# Reading mutations at an antibody interface with Q2FT37

The starting design is an antibody Fv modelled against the protein with UniProt accession Q2FT37.

Target sequence: MGHHLKRVVSPKSWGIPRKTDKFVTKTSPGPHNKNALPIVVWARDQMGIVRNMKEAKHVLREREIIVNGRPVRHPDMGIGIFDIVSIPKSGKHYRILRDKKGRHVTIPIDEDAASSRLVKITNKTIVKGGRIQLNLRDGSNVLTDKQYKSGDSIVLSLKEGQKNEIIDHFPFQPGNMAMIIGGKHSGVVGRIIEHIPVPGSLPNRVILKDESSGESFETIDEYVVMVGRESPAIDRWGIEE

Starting design: VH: QVQLVQSGAEVKKPGASVKVSCKASGYTFTGYYMHWVRQAPGQGLEWVGWINPNSGGTFYAQKFRGRVTMTRDTSISTAYMELSRLRSDDTAVYYCAREGYDFWSGYSDYWGRGTLVTVSS VL: QAVLTQPPSVSGAPGQRVTISCTGSSSNIGAGYDVHWYQQLPGTAPKLLIYGNSNRPSGVPDRFSGSKSGTSASLAITGLQAEDEADYYCQSYDSSLRGYVFGGGTQLTVL

Computed backbone of the complex, before any changes:
Amino acid sequence: MGHHLKRVVSPKSWGIPRKTDKFVTKTSPGPHNKNALPIVVWARDQMGIVRNMKEAKHVLREREIIVNGRPVRHPDMGIGIFDIVSIPKSGKHYRILRDKKGRHVTIPIDEDAASSRLVKITNKTIVKGGRIQLNLRDGSNVLTDKQYKSGDSIVLSLKEGQKNEIIDHFPFQPGNMAMIIGGKHSGVVGRIIEHIPVPGSLPNRVILKDESSGESFETIDEYVVMVGRESPAIDRWGIEE
Amino acid sequence: QVQLVQSGAEVKKPGASVKVSCKASGYTFTGYYMHWVRQAPGQGLEWVGWINPNSGGTFYAQKFRGRVTMTRDTSISTAYMELSRLRSDDTAVYYCAREGYDFWSGYSDYWGRGTLVTVSS
Amino acid sequence: QAVLTQPPSVSGAPGQRVTISCTGSSSNIGAGYDVHWYQQLPGTAPKLLIYGNSNRPSGVPDRFSGSKSGTSASLAITGLQAEDEADYYCQSYDSSLRGYVFGGGTQLTVL
């Protein structure tokens, strides 16, 4: 067992007690980087729906848990913010969000809400044939013939026959709603006031107005995920102010 | 032995709220979802929603969304269902029912005896 | 109207075999969701009889059996006894209603 993370150094975003076990499951490489929550930690520790690793492996072998439209095979597969976790046999669906303390929380959602996922565009690449590859924050990518910008969010269908079709778009621009996914203001929902480009290798800055307090604050563009245009889209994602 | 002990019958006027309790014993409360199901007099069963006592997550039937709140207190192994803005057609026996260990199938293996809620003017 | 359709009543003599149908649609049973069956004796809470289409929990006699085919399910009771007189409900999940649904119930009378 050479690939386990000591529990005391596990990310706080996992929302597990750090000092109760010596070691926890280490997240395998994949979407969501080091802040990803292993599916076994989610199922056993957060949800209480499996009792131990043996049961988790059995459940995964049976393809009982679907993440973003694909069965999870490995207990160390990572999940993160805005992921859709489904248990189709019992009709249970969830979205992974973050609370105001930056911890992963699991929100029950219905089938309609579970039929699509929100994802941020981090950059884009021109590939053979002149098509545009959108590279997404979760490490996945999508081909498109349309123009989108880095920092925008898109909504991807998870429906059979329509997987990865872009069905909605939230531009990164003043006036639109965003959620902060890192730093001091993690979990805060705010309206974009200003995007301040910064020359060189330093992160660009973003000024937002916190919708709940009315106060302005600053963060970096890496931490900003667009969740709507005007306020109506906030309800679509189950985000609490 | 698994037991689900529900609070006693209630009589309410239209527009009021009612909160029904369901105390669990004989098993690990946080390891099983809890469903609420109602039955109007002489009628069939109607699903209201569920709560995961471990996470606190809830999911309600669309008909009750906005009027029902399900909560729990893990320190006393008790689930609650609160229904607000009561109408006469909310008169029913309200059952709590534990979801079976095979979480993946969505069946209810143990039921409380029910709580009669009567809504009359 | 119940999403899962059951006959309102069935009857049988002691020792006979009866079946109770549960007819669904492409949004529930036809989508592959499991069917569960409950027995409700007069004045009592429902009791689990069959889960996962055909599984009997401990304590349920083997004269009760369940099956599922296409968009429908069936509960069979053999060797009918007087104490089987009860209401019987099927249950499944419905993706259109986004929730669990019960059949309208079947009153079994033992003649």

Binder residues carry H: (heavy) or L: (light) and are numbered sequentially along each chain. Unprefixed residues belong to the target. All structures are predicted, and every outcome is computed from them rather than measured.

H:Phe103 and H:Trp104 cover a hydrophobic patch around Ile49 and Ile87. Lys92 lies against H:Tyr33 and H:Trp50, pairs with H:Glu99 and hydrogen-bonds to L:Tyr100. Elsewhere, H:Tyr101 rests on Arg51, and L:Arg98 forms salt bridges with Asp110 and Asp112.

Each candidate is compared with its parent, the best design so far.

## Candidate 1: H:Gly31→Asp/H:Tyr101→Glu

Q: Do these mutations make a better or a worse predicted binder?

A: A far worse one, so the parent stays. H:Gly31, in CDR-H1, grazes Gly48 and Arg51, while H:Tyr101, in CDR-H3, contacts Arg51 and hydrogen-bonds to Glu55. Acids might seem suited to Arg51, but the candidate has no reliable pose to interpret.

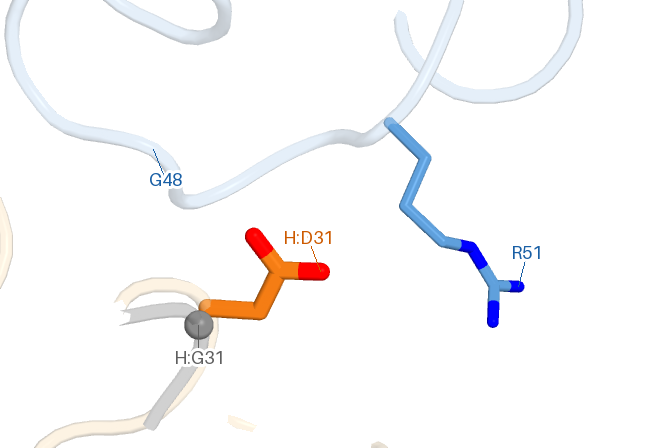
H:Gly31→Asp near Gly48 and Arg51, with the old side chain gray, the new one orange and target residues blue. These views use one predicted model apiece and draw its polar contacts as dashes; some don't hold up in repeat predictions, and the text doesn't count them.

## Candidate 2: H:Gly31→Asp

Q: Does this mutation alone improve the modelled fit?

A: No, predicted binding worsens sharply, and the parent stays. Aspartate by itself leaves the pose uncertain. This design may poorly accommodate it beside Gly48 and Arg51, though glycine's faint contacts do not reveal why.

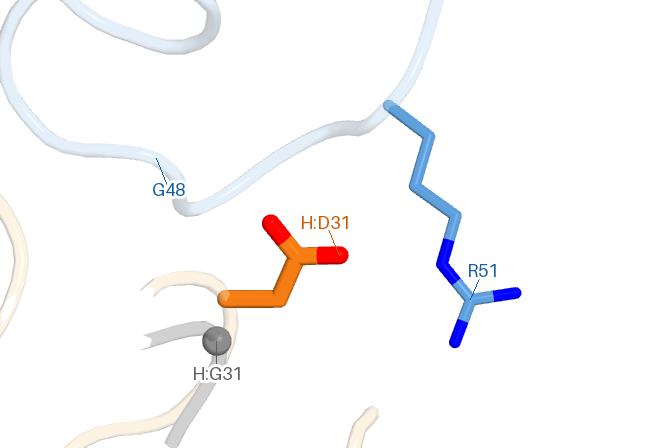
H:Gly31→Asp beside Gly48 and Arg51.

## Candidate 3: H:Asn54→Lys/H:Tyr101→Glu

Q: After these mutations, does predicted binding go down?

A: No, it rises greatly, and this becomes the parent. In CDR-H2, H:Lys54 gives up asparagine's hydrogen bond to the Gln46 backbone but still lies against Met47. H:Glu101 loses tyrosine's contacts with Arg51 and Glu55 and finds no lasting partner. Meanwhile, the H:Phe103 backbone gains hydrogen bonds to Ser90 and Lys92, and H:Trp104 reaches Lys89. This comparison alone cannot divide the credit.

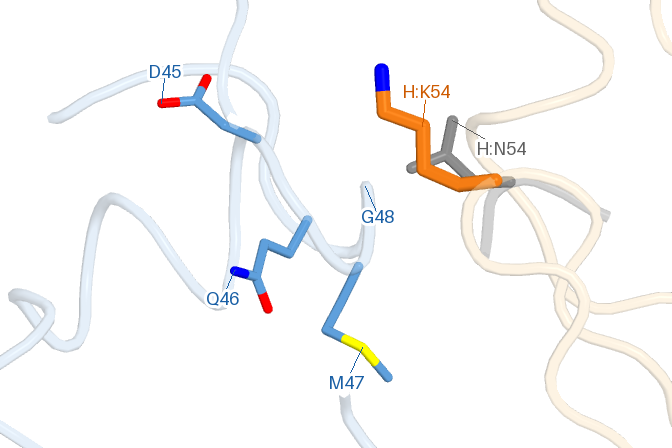
H:Asn54→Lys with Asp45, Gln46, Met47 and Gly48.

## Candidate 4: L:Tyr93→Asn/L:Ser95→His

Q: Would you expect a better or a worse binder from this CDR-L3 pair?

A: The prediction is far worse, and both are dropped. In the parent, L:Tyr93 contacts and hydrogen-bonds to Glu111 and the Gly91 backbone, while L:Ser95 brushes Glu111. No dependable pose remains. Asparagine may be too short to replace tyrosine, though histidine's bulk could also matter.

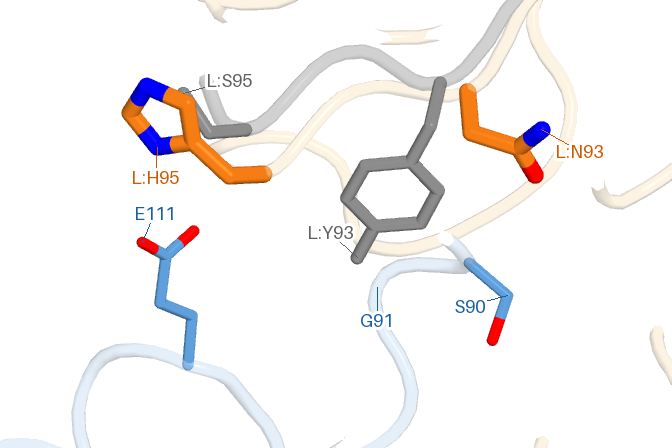
L:Tyr93→Asn/L:Ser95→His with Ser90, Gly91 and Glu111.

## Candidate 5: H:Gly31→Asp/L:Arg98→Thr

Q: Does this pair improve complementarity in the model?

A: No, predicted binding is much weaker, and neither is kept. Threonine cannot reproduce the salt bridge from L:Arg98, in CDR-L3, to Asp110. However, the pose is unresolved and H:Asp31 has already proved disruptive alone, so threonine may not be responsible.

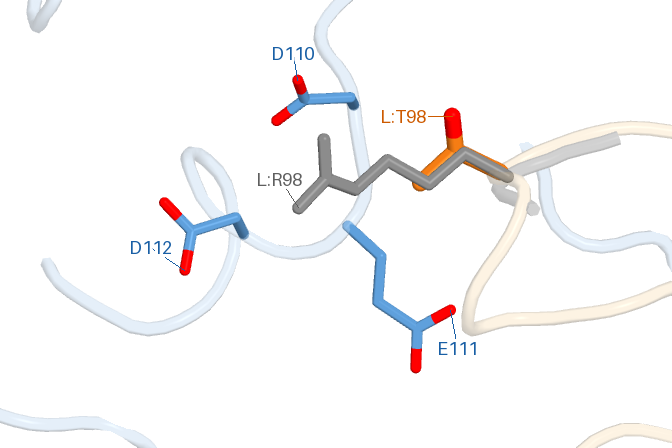
L:Arg98→Thr with Asp110, Glu111 and Asp112.

## Candidate 6: H:Gly31→Glu/L:Arg98→Ser

Q: Does computed binding fall with these mutations?

A: No, it rises slightly, and both carry forward. H:Glu31 forms a salt bridge with Arg51. L:Ser98 loses the bridge to Asp110 but stays against it and hydrogen-bonds to the Glu111 backbone. H:Arg65 now pairs with Asp110, perhaps compensating. H:Tyr33 loses Ile49, and H:Phe103 loses its backbone bonds to Ser90 and Lys92, which may limit the gain.

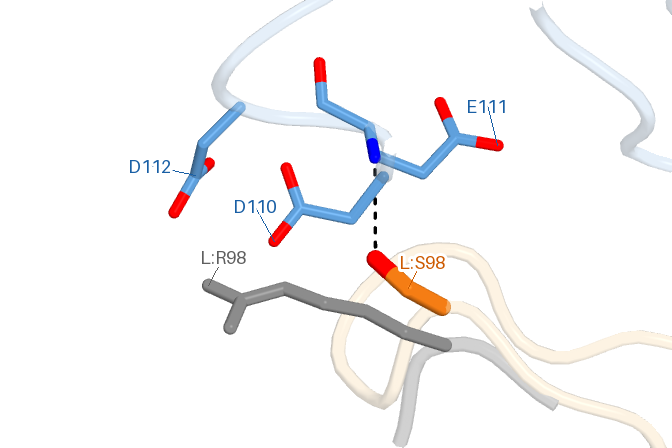
L:Arg98→Ser with Asp110, Glu111 and Asp112.

## Candidate 7: H:Lys54→Asn

Q: Is the predicted binder better or worse with asparagine restored?

A: Far worse, so lysine stays. Asparagine regains its bond to the Gln46 backbone but loses the packing against Met47, while L:Tyr33 picks up Lys89. This reversal isolates lysine's contribution. Its long chain may suit Met47, and its charge may complement nearby Asp45, although no salt bridge appears.

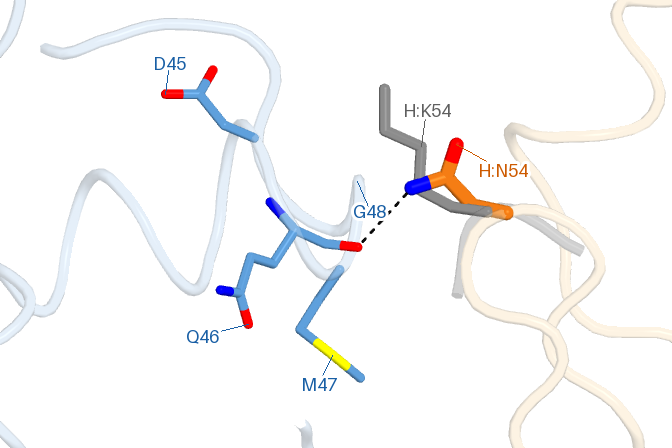
H:Lys54→Asn with Asp45, Gln46, Met47 and Gly48.

## Candidate 8: H:Glu31→Asp/H:Trp104→Tyr

Q: Do these mutations improve the modelled interface?

A: No, predicted binding is about unchanged, and the parent stays. H:Asp31 keeps the Arg51 bridge. In CDR-H3, H:Tyr104 trades Val59 and Ile87 for Lys89, retaining Glu64 and the backbone-to-backbone bond with Ser90. That bond needs no particular side chain, which may explain why a smaller aromatic is tolerated.

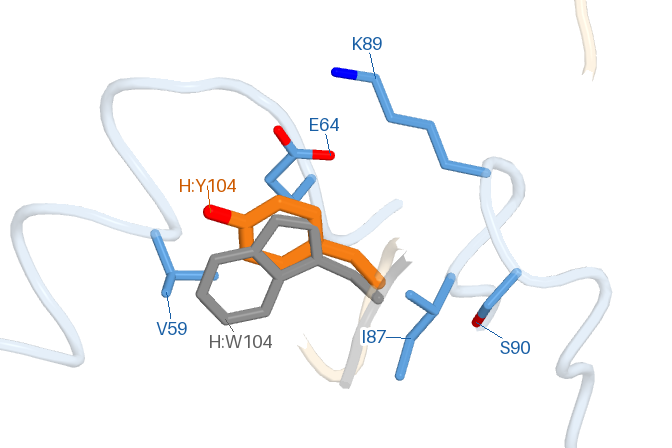
H:Trp104→Tyr with Val59, Glu64, Ile87, Lys89 and Ser90.

## Candidate 9: H:Glu31→Asp/H:Glu101→Pro

Q: Does predicted binding drop after this pair?

A: No, it stays about level, and neither is adopted. H:Asp31 preserves the packing and salt bridge with Arg51. Neither glutamate nor proline at H:101 holds on to the target, suggesting that the position does not need a negative charge.

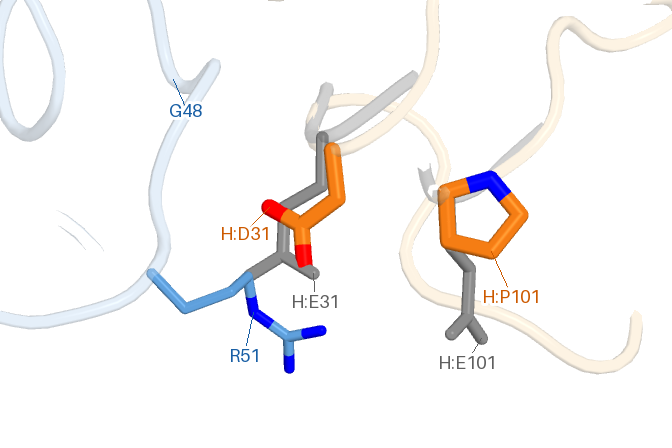
H:Glu31→Asp/H:Glu101→Pro with Gly48 and Arg51.

## Candidate 10: H:Glu31→Asp/L:Gly99→His

Q: How would you judge this predicted binder, better or worse?

A: Worse, so the parent stays. H:Asp31 pairs with Arg7 instead of Arg51, H:Tyr32 gains bonds to His3 and Arg7, and H:Arg65 loses Asp110. Position L:99 has no persistent target contact before or after. Since H:Asp31 is tolerated in the preceding two candidates, histidine may be disturbing CDR-L3, but the contacts do not establish this.

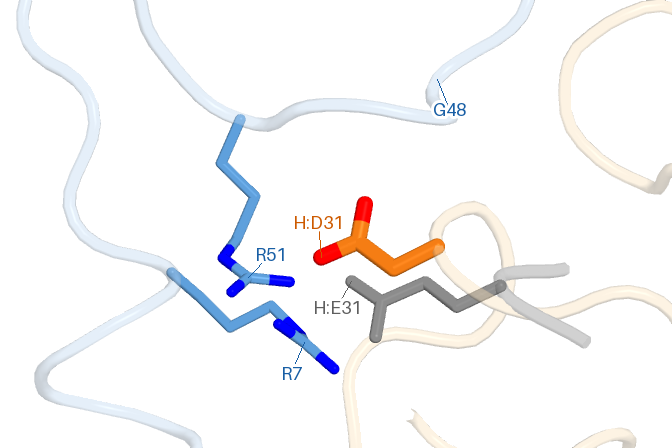
H:Glu31→Asp with Arg7, Gly48 and Arg51.

## Candidate 11: H:Glu31→Asp/L:Ser95→Lys

Q: Does this pair make the modelled surfaces more complementary?

A: No, predicted binding is comparable, and the parent stays. H:Asp31 bridges to Arg51, while H:Arg65 again loses Asp110. L:Lys95 rests against Glu111 just as serine does, without forming a salt bridge. Neighbouring opposite charges do not necessarily pair.

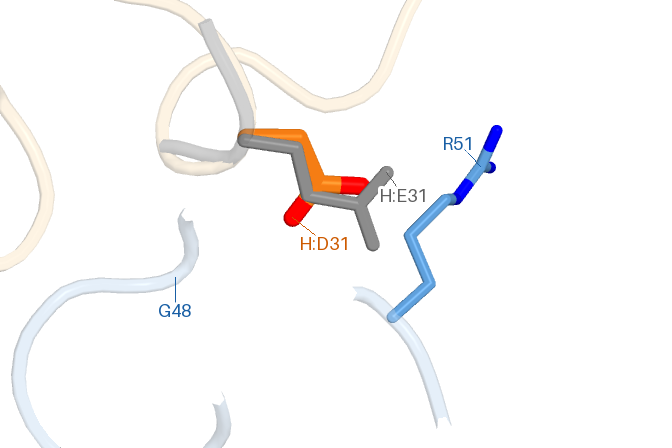
H:Glu31→Asp beside Gly48 and Arg51.

## Candidate 12: H:Glu31→Asn

Q: Does removing this charge lower predicted binding?

A: No, it edges up, and this becomes the parent. H:Asn31 gives up the salt bridge and only skims Gly48 and Arg51, while H:Tyr33 regains Ile49. The bridge therefore seems dispensable. The Ile49 contact also returns in candidates that stay level, so it does not fully explain the gain.

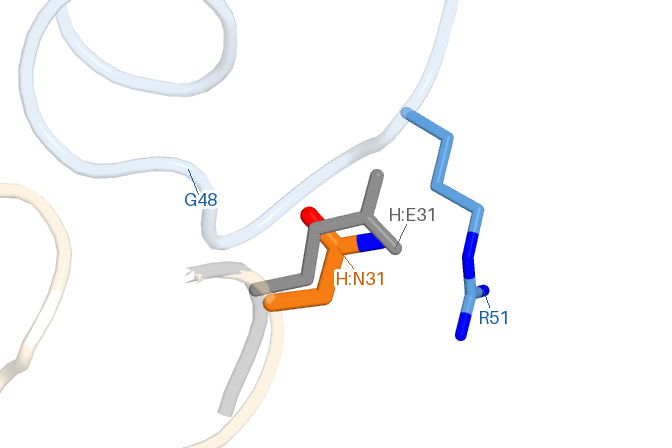
H:Glu31→Asn beside Gly48 and Arg51.

## Candidate 13: H:Asn31→Asp/H:Glu101→Asp

Q: Do these aspartates give a better or a worse predicted binder?

A: Neither; it stays comparable, and the parent is retained. H:Asp31 restores the Arg51 bridge, and H:Asp101 makes glancing contact with the same arginine. Charge pairing here may only repay the cost of shedding water.

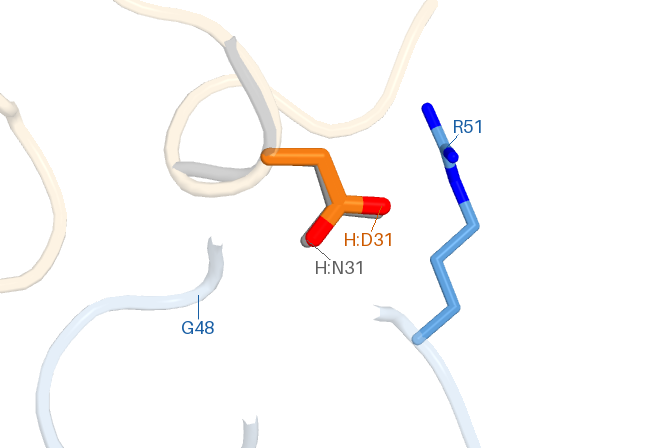
H:Asn31→Asp beside Gly48 and Arg51.

## Candidate 14: H:Trp50→Phe/L:Tyr100→His

Q: Do these ring substitutions improve the modelled fit?

A: No, predicted binding falls steeply, and both are dropped. In the parent, H:Trp50 of CDR-H2 spans Lys92, Tyr94 and Pro108, while L:Tyr100 of CDR-L3 hydrogen-bonds to Lys92 and the Ser90 backbone. The candidate has no trustworthy pose. Phenylalanine offers less surface and histidine lacks tyrosine's reach, so either or both could be responsible.

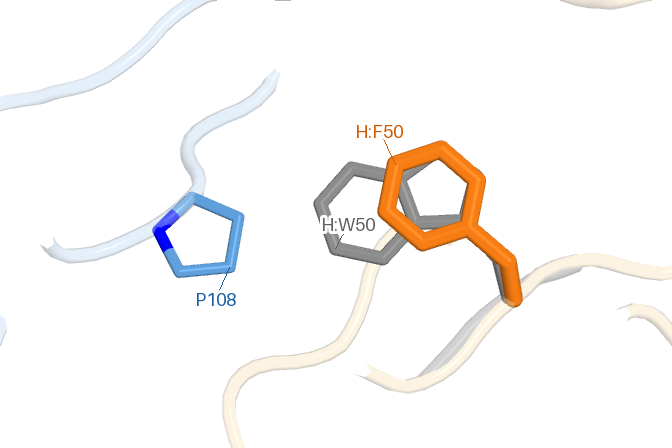
H:Trp50→Phe near Pro108, with the old binder laid onto the new pose.

## The final design

Candidate 12 is the best overall, with far better predicted binding than the start. It carries H:Gly31→Asn/H:Asn54→Lys/H:Tyr101→Glu/L:Arg98→Ser, and its interface is modelled with confidence.

Final sequence: VH: QVQLVQSGAEVKKPGASVKVSCKASGYTFTNYYMHWVRQAPGQGLEWVGWINPKSGGTFYAQKFRGRVTMTRDTSISTAYMELSRLRSDDTAVYYCAREGEDFWSGYSDYWGRGTLVTVSS VL: QAVLTQPPSVSGAPGQRVTISCTGSSSNIGAGYDVHWYQQLPGTAPKLLIYGNSNRPSGVPDRFSGSKSGTSASLAITGLQAEDEADYYCQSYDSSLSGYVFGGGTQLTVL

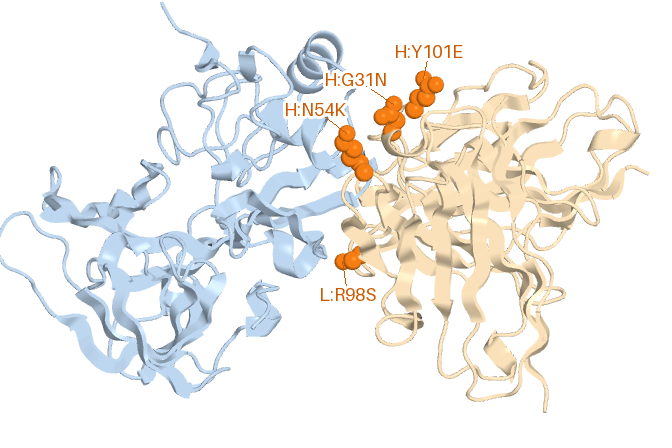
The final complex, with the target pale blue, the binder pale orange and side chains that differ from the start as orange spheres.

## What this target wants

The predictions favor an aromatic surround for Lys92, supplied by H:Tyr33, H:Trp50 and L:Tyr100, with H:Glu99 balancing its charge. H:Phe103 covers Ile49, Val59 and Ile87, while an aromatic at H:104 bonds through its backbone to Ser90. L:Tyr93 holds Gly91 and Glu111. The clearest individual gain comes from lysine over asparagine at H:54, against Met47.

Around that core, the predictions slightly favor asparagine over glutamate at H:31. They accept serine at L:98 and glutamate, aspartate or proline at H:101.

They disfavor shrinking H:Trp50 and L:Tyr100 together, as well as the combinations containing L:Asn93/L:His95 or L:His99. Aspartate at H:31 depends on context, being very harmful to predicted binding in the starting design but tolerated in several later candidates. An added salt bridge is not enough reason to expect tighter binding.